The target is a DUF3223 domain-containing protein from Roseobacteraceae.

Target sequence: MARAQPVNIGGIDFPKKSAALAHFRGILYRFEFEERISGADEEFLNAAIERHPDYLAKTGVGIEHFFVGRGDFGTRCFWIRRIDGTEVRFSFKSCV

Starting nanobody, numbered sequentially along the chain: DVQLQESGGGSVQAGGSLTLSCTASGLVSSISTMGWYRQAPGKERELIATISSGGILEYKDSVQGRFIITRDNTGDNTKSTVTLQMNRLKPEDTAVYYCNTLDKYTQVRTWGQGTRVTVSS

Computed backbone of the complex, before any changes:
């Protein structure tokens, strides 16, 4: 049987990965397309991105802010605006 | 790197047509998606239309049936061109229109400088 794999992200203890994924989805649907993510959600994503296998490539020269943008087929996706003005999207599933 | 060159903007009366063009040059072989966004004063950029390298289309609901996006990758693989044919234009279509590309490997988005479209009533 599959065991629950607890995870701590951004100081939040999730009893299993599906709870963490639901938290990311909650953030993702709280904002409109192209809207900047701020406050506690921004703090959470700053911690979460460090878990991404491509963290250094995604961060680049530094993160200015996170925002919600388009994913494939019009879905919602997290994006980074870097301090040099470039933008890149990433999968939150890769952060769990 | 990808460089974008936009053209085709201008002023037109309501009901008129305009065609926007955007040519990507440089490292174009890795572009997965090309498209058009627009930004009206005081608003965020919004998607208008995109087309993938495989021909998958997406349109904003309010432009469906009026706007047509096409992409030409034929011939020379050093350039890729996307066009937006805008028909039955309305005053609410007034905005700066931005071409963009998405790199399929890096997932980095690149924007053009924008072209102004003004639709007068």
């Amino acid at each position: 049987m599959a065991r629950a794999q607890p995870v701590n992200i951004g100081g939040i203890d999730f009893p299993k990965k599906s709870a963490a994924l639901a938290h990311f989805r909650g953030i993702l649907y709280r904002f409109e397309f192209e809207e900047r993510i701020s406050g506690a959600d921004e703090e959470f994503l700053n911690a979460a991105i460090e878990r991404h296998p491509d963290y250094l490539a995604k961060t680049g020269v530094g993160i200015e802010h996170f925002f919600v943008g388009r994913g494939d087929f019009g879905t919602r996706c997290f994006w980074i605006r870097r301090i040099d003005g470039t933008e890149v999207r990433f999968s939150f599933k890769s952060c769990v | 790197d990808v460089q974008l060159q936009e053209s085709g903007g201008g002023s037109v009366q309501a009901g008129g047509s305009l065609t926007l063009s955007c040519t990507a040059s440089g490292l174009v072989s890795s572009i997965s998606t090309m498209g058009w966004y627009r930004q009206a004063p005081g608003k965020e950029r919004e998607l208008i239309a995109t087309i993938s390298s495989g021909g998958i289309l997406e349109y904003k609901d309010s432009v469906q049936g009026r706007f047509i996006i096409t992409r030409d990758n034929t011939g020379d693989n050093t350039k890729s061109t996307v066009t937006l044919q805008m028909n039955r234009l309305k005053p609410e279509d007034t905005a700066v229109y931005y071409c963009n590309t998405l790199d399929k490997y890096t997932q980095v988005r690149t924007w053009g400088q924008g072209t102004r479209v003004t639709v007068s009533s």

All structures and effects described here are computed predictions, plausible but untested by experiment.

## Candidate 1: V108M

V108, in the binder's CDR3 loop, rests against V88 on a strand of the target. With methionine in its place, computed binding goes up.

M108 keeps the contact with V88 and also reaches the target's T86. Elsewhere in CDR3, L102 now lies against the target's R89, and R109 gains side-by-side contact with the target's E87. The longer, flexible side chain probably covers more of the strand and helps the loop settle. This candidate becomes the parent sequence, on which further mutations are made.

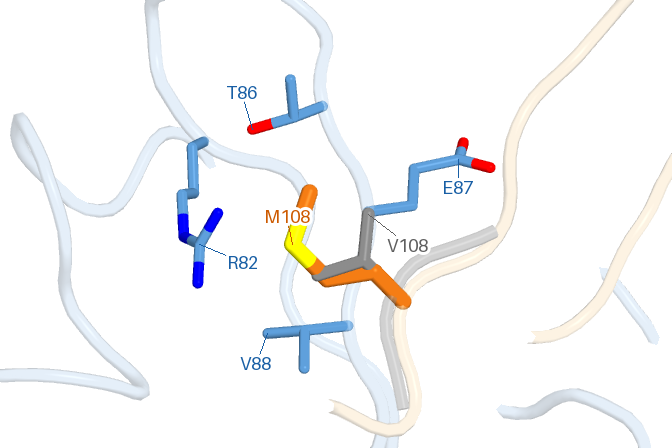
V108M near the target's R82, T86, E87 and V88, with the old side chain in gray, the new one in orange and target residues in blue. Here and below, any dashes link polar atoms that lie close in one sampled model; the description keeps to bonds found in a majority of the models.

## Candidate 2: T106F

The binder's T106, also in CDR3, only grazes the target's K58 and V88. Phenylalanine is predicted to be tolerated, leaving the rank about the same.

F106 is just as loosely associated with those two residues. A large hydrophobic ring helps mainly when it has a surface to bury against, and it seems to find none here. The parent sequence keeps threonine.

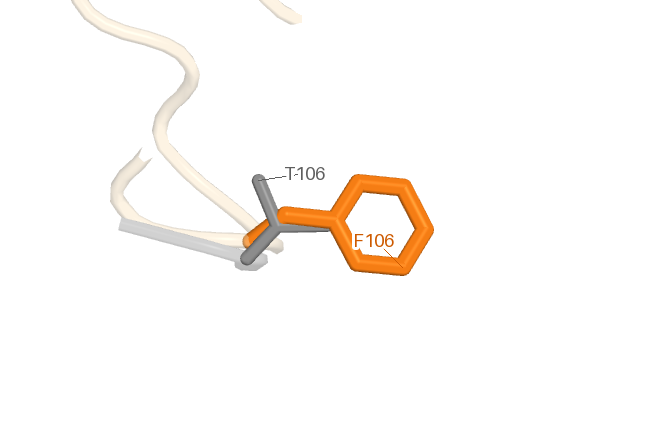
T106F, with no target residue near enough to be drawn.

## Candidate 3: R109H

R109 in the binder's CDR3 forms salt bridges with the target's E34 and E87, lies against F67, W79 and E87, and shares a backbone hydrogen bond with E87. The predicted effect of histidine is strongly negative.

The model can no longer place the binder reliably, so there are no new contacts to interpret. Histidine is shorter than arginine and mostly uncharged at neutral pH, which probably leaves it unable to engage both glutamates. The mutation is dropped.

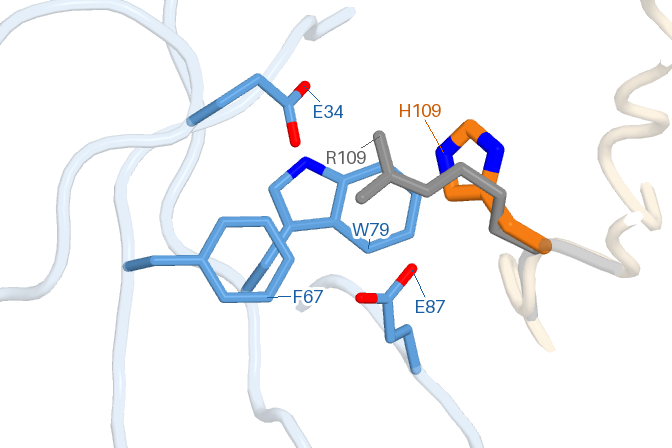
R109H, overlaid on the parent's pose, with the target's E34, F67, W79 and E87.

## Candidate 4: L102R

In the parent sequence, L102 of CDR3 sits against the target's R89. The arginine variant ranks far lower and is discarded.

No dependable arrangement of the complex emerges. A likely cause is that the mutation replaces a neutral neighbor of R89 with a second positive charge, inviting repulsion.

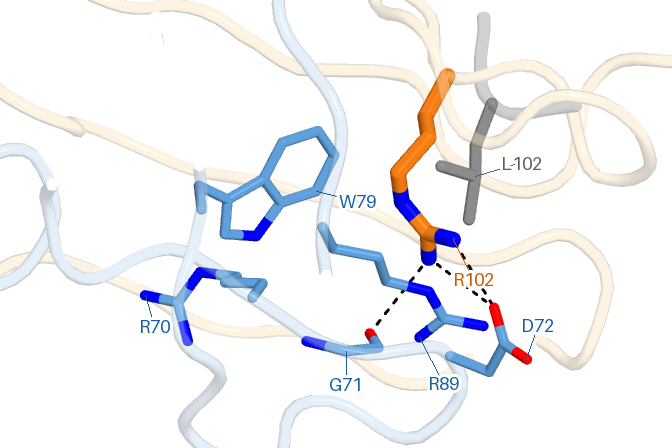
L102R with the target's R70, G71, D72, W79 and R89.

## Candidate 5: Q107L

The binder's Q107, in CDR3, lies along the target's R89, making a backbone-to-backbone hydrogen bond and a further hydrogen bond to it. Computed binding falls sharply with leucine, and the parent sequence stays.

The binder's position becomes uncertain. Leucine could in principle keep the backbone bond, but its side chain cannot hydrogen-bond at all. This suggests that R89 needs a polar partner here, and that hydrophobic contact alone is insufficient.

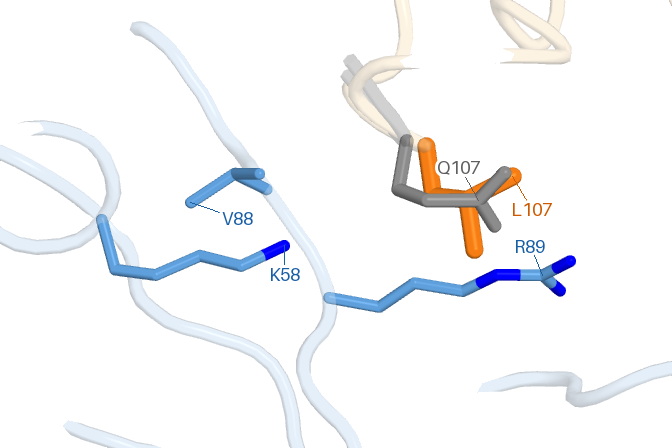
Q107L, overlaid on the parent's pose, with the target's K58, V88 and R89.

## Candidate 6: E58R

E58, in the binder's CDR2, forms a salt bridge with R70 on a target strand. Reversing its charge is predicted to be severely damaging.

The model finds no convincing way to dock this variant. The mutation removes an attractive pair and would set two arginines face to face, and either effect could account for the drop. Glutamate is retained.

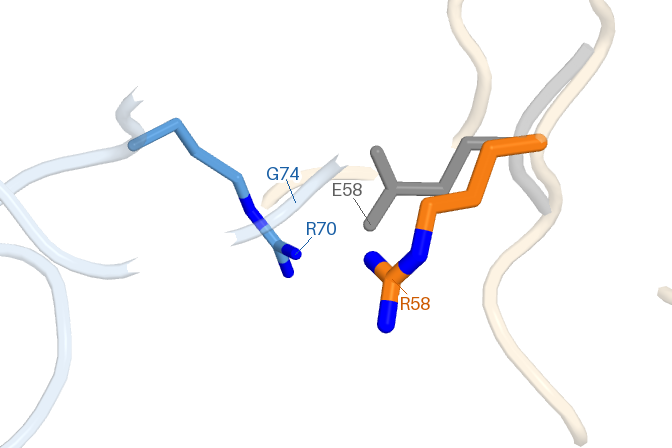
E58R, overlaid on the parent's pose, with the target's R70 and G74.

## Candidate 7: R109Y

Tyrosine replaces the binder's R109, which touches the target's aromatic F67 and W79 while pairing with E34 and E87. This candidate ranks far below the parent sequence and is set aside.

Its placement on the target is unreliable. A tyrosine ring might seem a good match for aromatic neighbors, but it brings no positive charge, and ring contacts apparently cannot make up for two salt bridges.

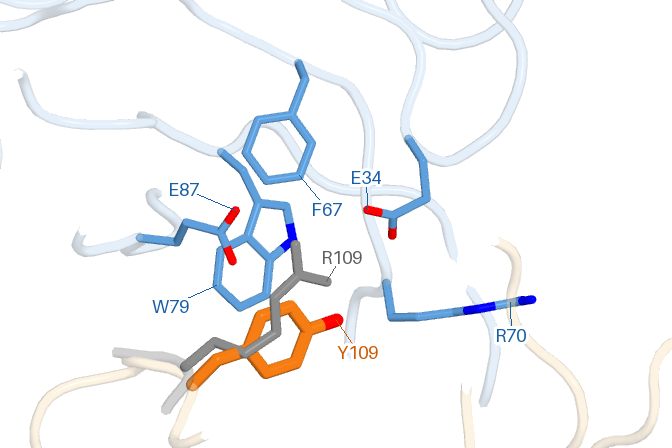
R109Y with the target's E34, F67, R70, W79 and E87.

## Candidate 8: R109K

Lysine keeps the positive charge with which the binder's R109 engages the target's E34 and E87. Computed binding goes down steeply, so arginine stays.

The model gives no trustworthy complex, which implies that charge alone is not enough. Arginine ends in a broad, flat guanidinium group that can donate hydrogen bonds in several directions and lie against aromatic rings. Lysine's compact amine and slightly shorter reach probably cannot serve both glutamates while also fitting against F67 and W79.

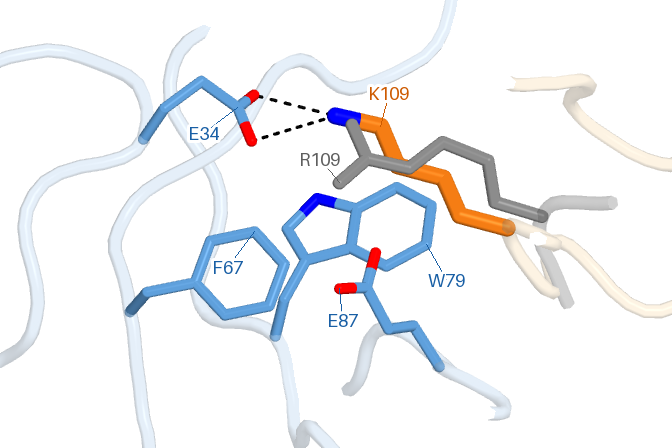
R109K with the target's E34, F67, W79 and E87.

## Candidate 9: R109E

This mutation puts an acid where the binder's R109 bridges the target's E34 and E87. Its predicted effect is heavily negative, and it is not kept.

The two proteins lack a well-defined arrangement. Three carboxylates close together would be expected to repel, although the results with neutral residues and lysine suggest that losing arginine is already enough.

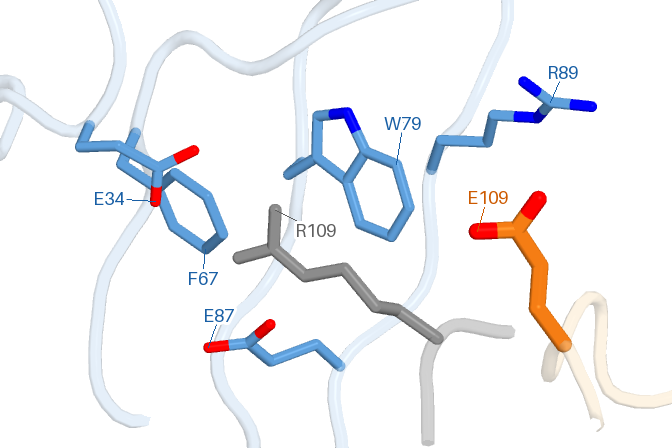
R109E with the target's E34, F67, W79, E87 and R89.

## Candidate 10: I56R

I56, in the binder's CDR2, rests on F73 in a target loop. With arginine here, the design ranks much lower, and the parent sequence is unchanged.

The model is unsure where the binder sits. Arginine can stack on aromatic rings, but this spot seems to suit an uncharged, largely hydrophobic side chain. The added charge may also be unwelcome so near the part of CDR2 that meets the target's R70.

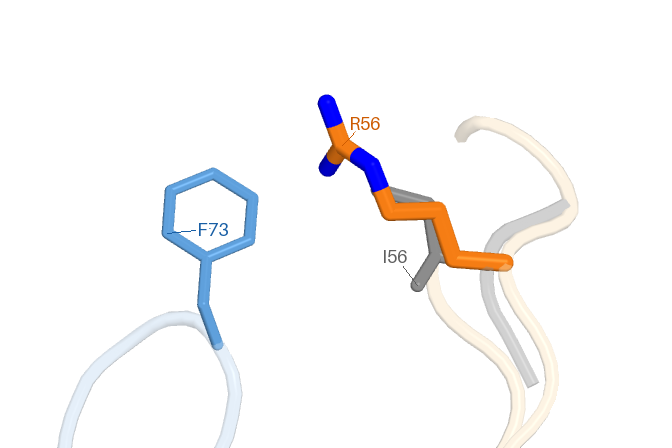
I56R, overlaid on the parent's pose, with the target's F73.

## Candidate 11: E58K

Lysine takes the place of the binder's E58, the salt-bridge partner of the target's R70. The mutation is predicted to be highly damaging and is left behind.

No reliable binding mode is found. Lysine and arginine differ in shape but fare alike, which points to charge as the problem. Neither variant separates the cost of repulsion from the cost of losing the salt bridge.

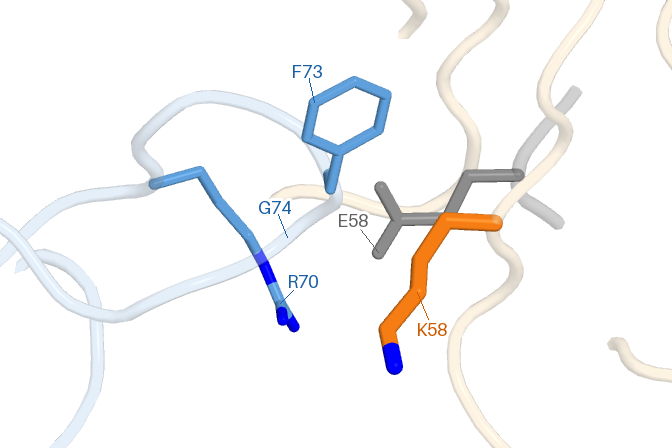
E58K with the target's R70, F73 and G74.

## Candidate 12: E58S

Serine is small, polar and neutral, whereas the binder's E58 offers a negative charge to the target's R70. Computed binding drops a long way, and glutamate remains.

The docking is again uncertain. Serine should neither repel nor crowd R70, so the loss of the salt bridge itself is the likeliest explanation. Merely avoiding a positive charge does not seem sufficient.

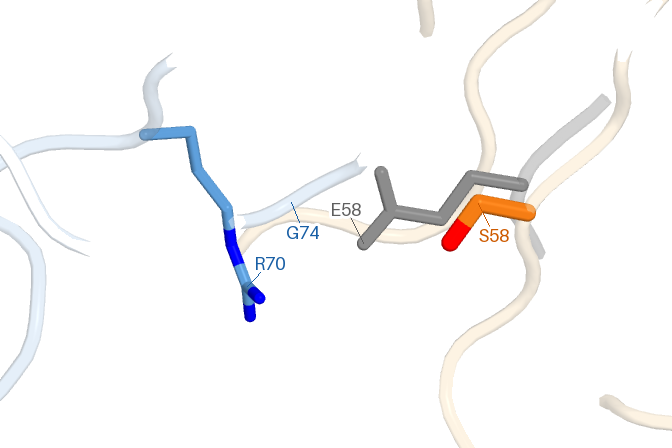
E58S with the target's R70 and G74.

## Candidate 13: R109P

Besides its side-chain contacts with the target's E34, F67, W79 and E87, the binder's R109 hydrogen-bonds to E87 through its backbone. Proline ranks far lower and is not adopted.

The model cannot settle on a complex. Proline removes the charged side chain, lacks a backbone NH and restricts the shape of the chain. Any of these could matter, and this candidate cannot tell them apart.

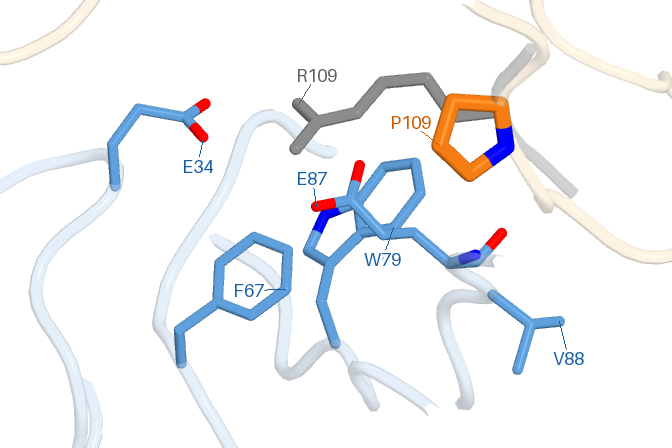
R109P, overlaid on the parent's pose, with the target's E34, F67, W79, E87 and V88.

## Candidate 14: R109T

Threonine, a residue comfortable in strands, replaces the binder's R109 where it meets the backbone of the target's E87 and reaches E34, F67 and W79. The predicted effect is large and negative, so the parent sequence stands.

The binder has no dependable position. Unlike proline, threonine has an ordinary backbone, but its side chain is short and uncharged. The result supports the inference that arginine's side chain is what this site depends on.

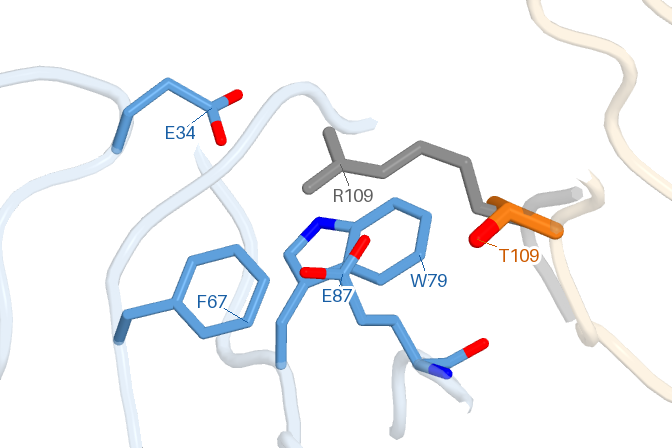
R109T with the target's E34, F67, W79 and E87.

## Candidate 15: Q107E

Glutamate has nearly the same shape as the binder's Q107, which lies against the target's R89 and hydrogen-bonds to it. The mutation is predicted to be advantageous.

E107 preserves the backbone bond and the close contact, while a salt bridge to R89 replaces the other hydrogen bond. The binder's L102 loses its contact with R89, a cost the new charge pair apparently outweighs. The three residues seen at position 107 form a sensible series opposite an arginine: nonpolar leucine ranks lowest, polar glutamine higher and acidic glutamate highest. Q107E joins V108M in the parent sequence.

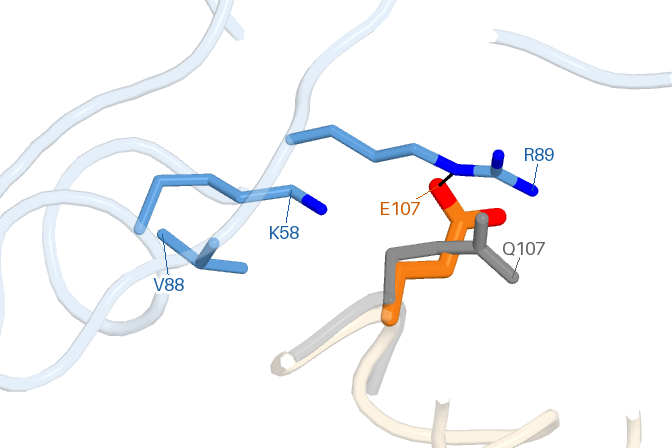
Q107E with the target's K58, V88 and R89.

## Candidate 16: I56Y

In the current parent sequence, the binder's I56 only brushes the target's F73. With tyrosine, computed binding goes up.

Y56 makes substantial contact with F73. Its broad ring probably reaches the phenylalanine more easily than isoleucine's short branches do. Arginine is also long, so the contrast with I56R suggests that an uncharged aromatic surface matters more than length. The mutation is carried forward, making the parent sequence I56Y/Q107E/V108M.

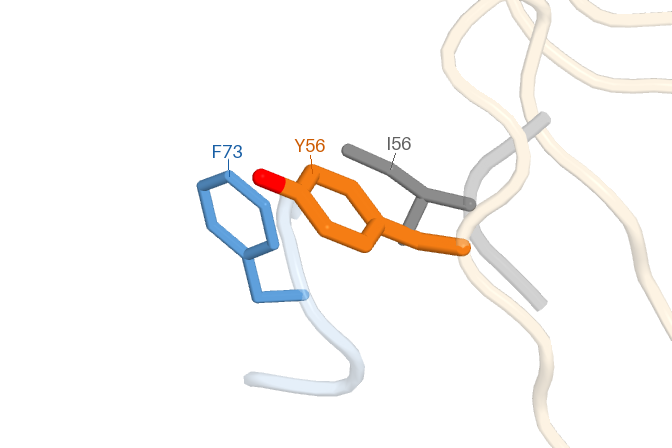
I56Y with the target's F73.

## Candidate 17: E58N

Asparagine offers a neutral amide in place of the carboxylate that the binder's E58 presents to the target's R70. This candidate ranks far lower and is dropped.

Here the modelled complex can be inspected: the salt bridge is gone, and N58 makes only glancing contact with the target's G74. Asparagine is probably too short, as well as uncharged, to hold R70. Even with the gains at positions 56 and 107, the design appears to depend on this pair.

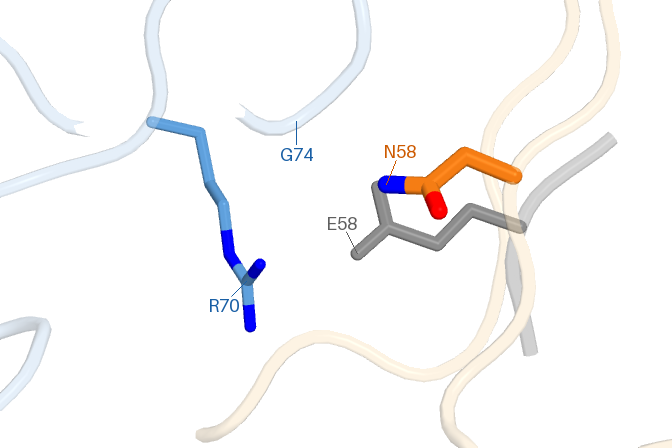
E58N with the target's R70 and G74.

## Candidate 18: T106I

Isoleucine is branched like the binder's T106, which has only marginal contact with the target's K58 and V88, but it is larger and nonpolar. Computed binding is essentially unchanged.

I106 remains on the fringe of the same two residues, while the binder's M108 loses its contact with V88 at no evident cost. As with phenylalanine, the extra hydrophobic surface seems to find little use. Threonine is kept.

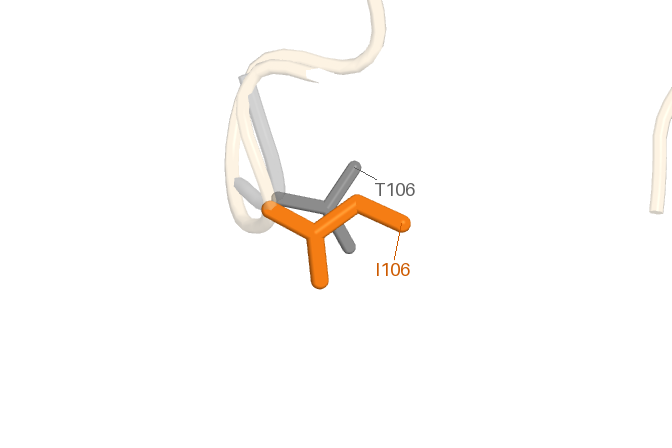
T106I, with no target residue within drawing range.

## What the predictions favor

The best design is candidate 16, which carries I56Y/Q107E/V108M. It ranks far higher than the starting nanobody, and its interface is predicted with confidence.

Final sequence: DVQLQESGGGSVQAGGSLTLSCTASGLVSSISTMGWYRQAPGKERELIATISSGGYLEYKDSVQGRFIITRDNTGDNTKSTVTLQMNRLKPEDTAVYYCNTLDKYTEMRTWGQGTRVTVSS

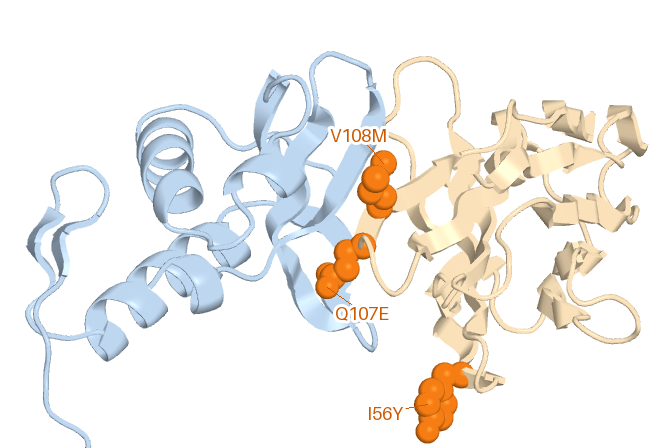
The final complex, with the target in pale blue, the binder in pale orange and the side chains that differ from the start as orange spheres.

The predictions favor a binder whose CDR3 runs along the target strand from T86 to R89, with backbone hydrogen bonds from binder positions 107 and 109. Position 109 calls for arginine, which pairs with the target's E34 and E87 and lies against F67 and W79. None of the replacements tried comes close, including lysine. Position 107 does best with glutamate facing R89, and position 108 prefers methionine to valine over T86 and V88.

In CDR2, the model favors glutamate at position 58 to pair with the target's R70, and tyrosine at position 56 to cover F73. Two framework residues also take part, with the binder's L47 against R70 and its W111 hydrogen-bonded to E87, though neither is tested by mutation. Position 106 is peripheral, accepting phenylalanine or isoleucine without predicted gain.

The changes to avoid, according to these predictions, are replacing the binder's R109, neutralizing or reversing the charge of its E58, putting a nonpolar residue such as leucine at 107, and introducing arginine at 56 or 102. The favored pattern places acids opposite the target's R70 and R89, an arginine between its E34 and E87, and larger uncharged side chains over F73 and the T86 and V88 patch.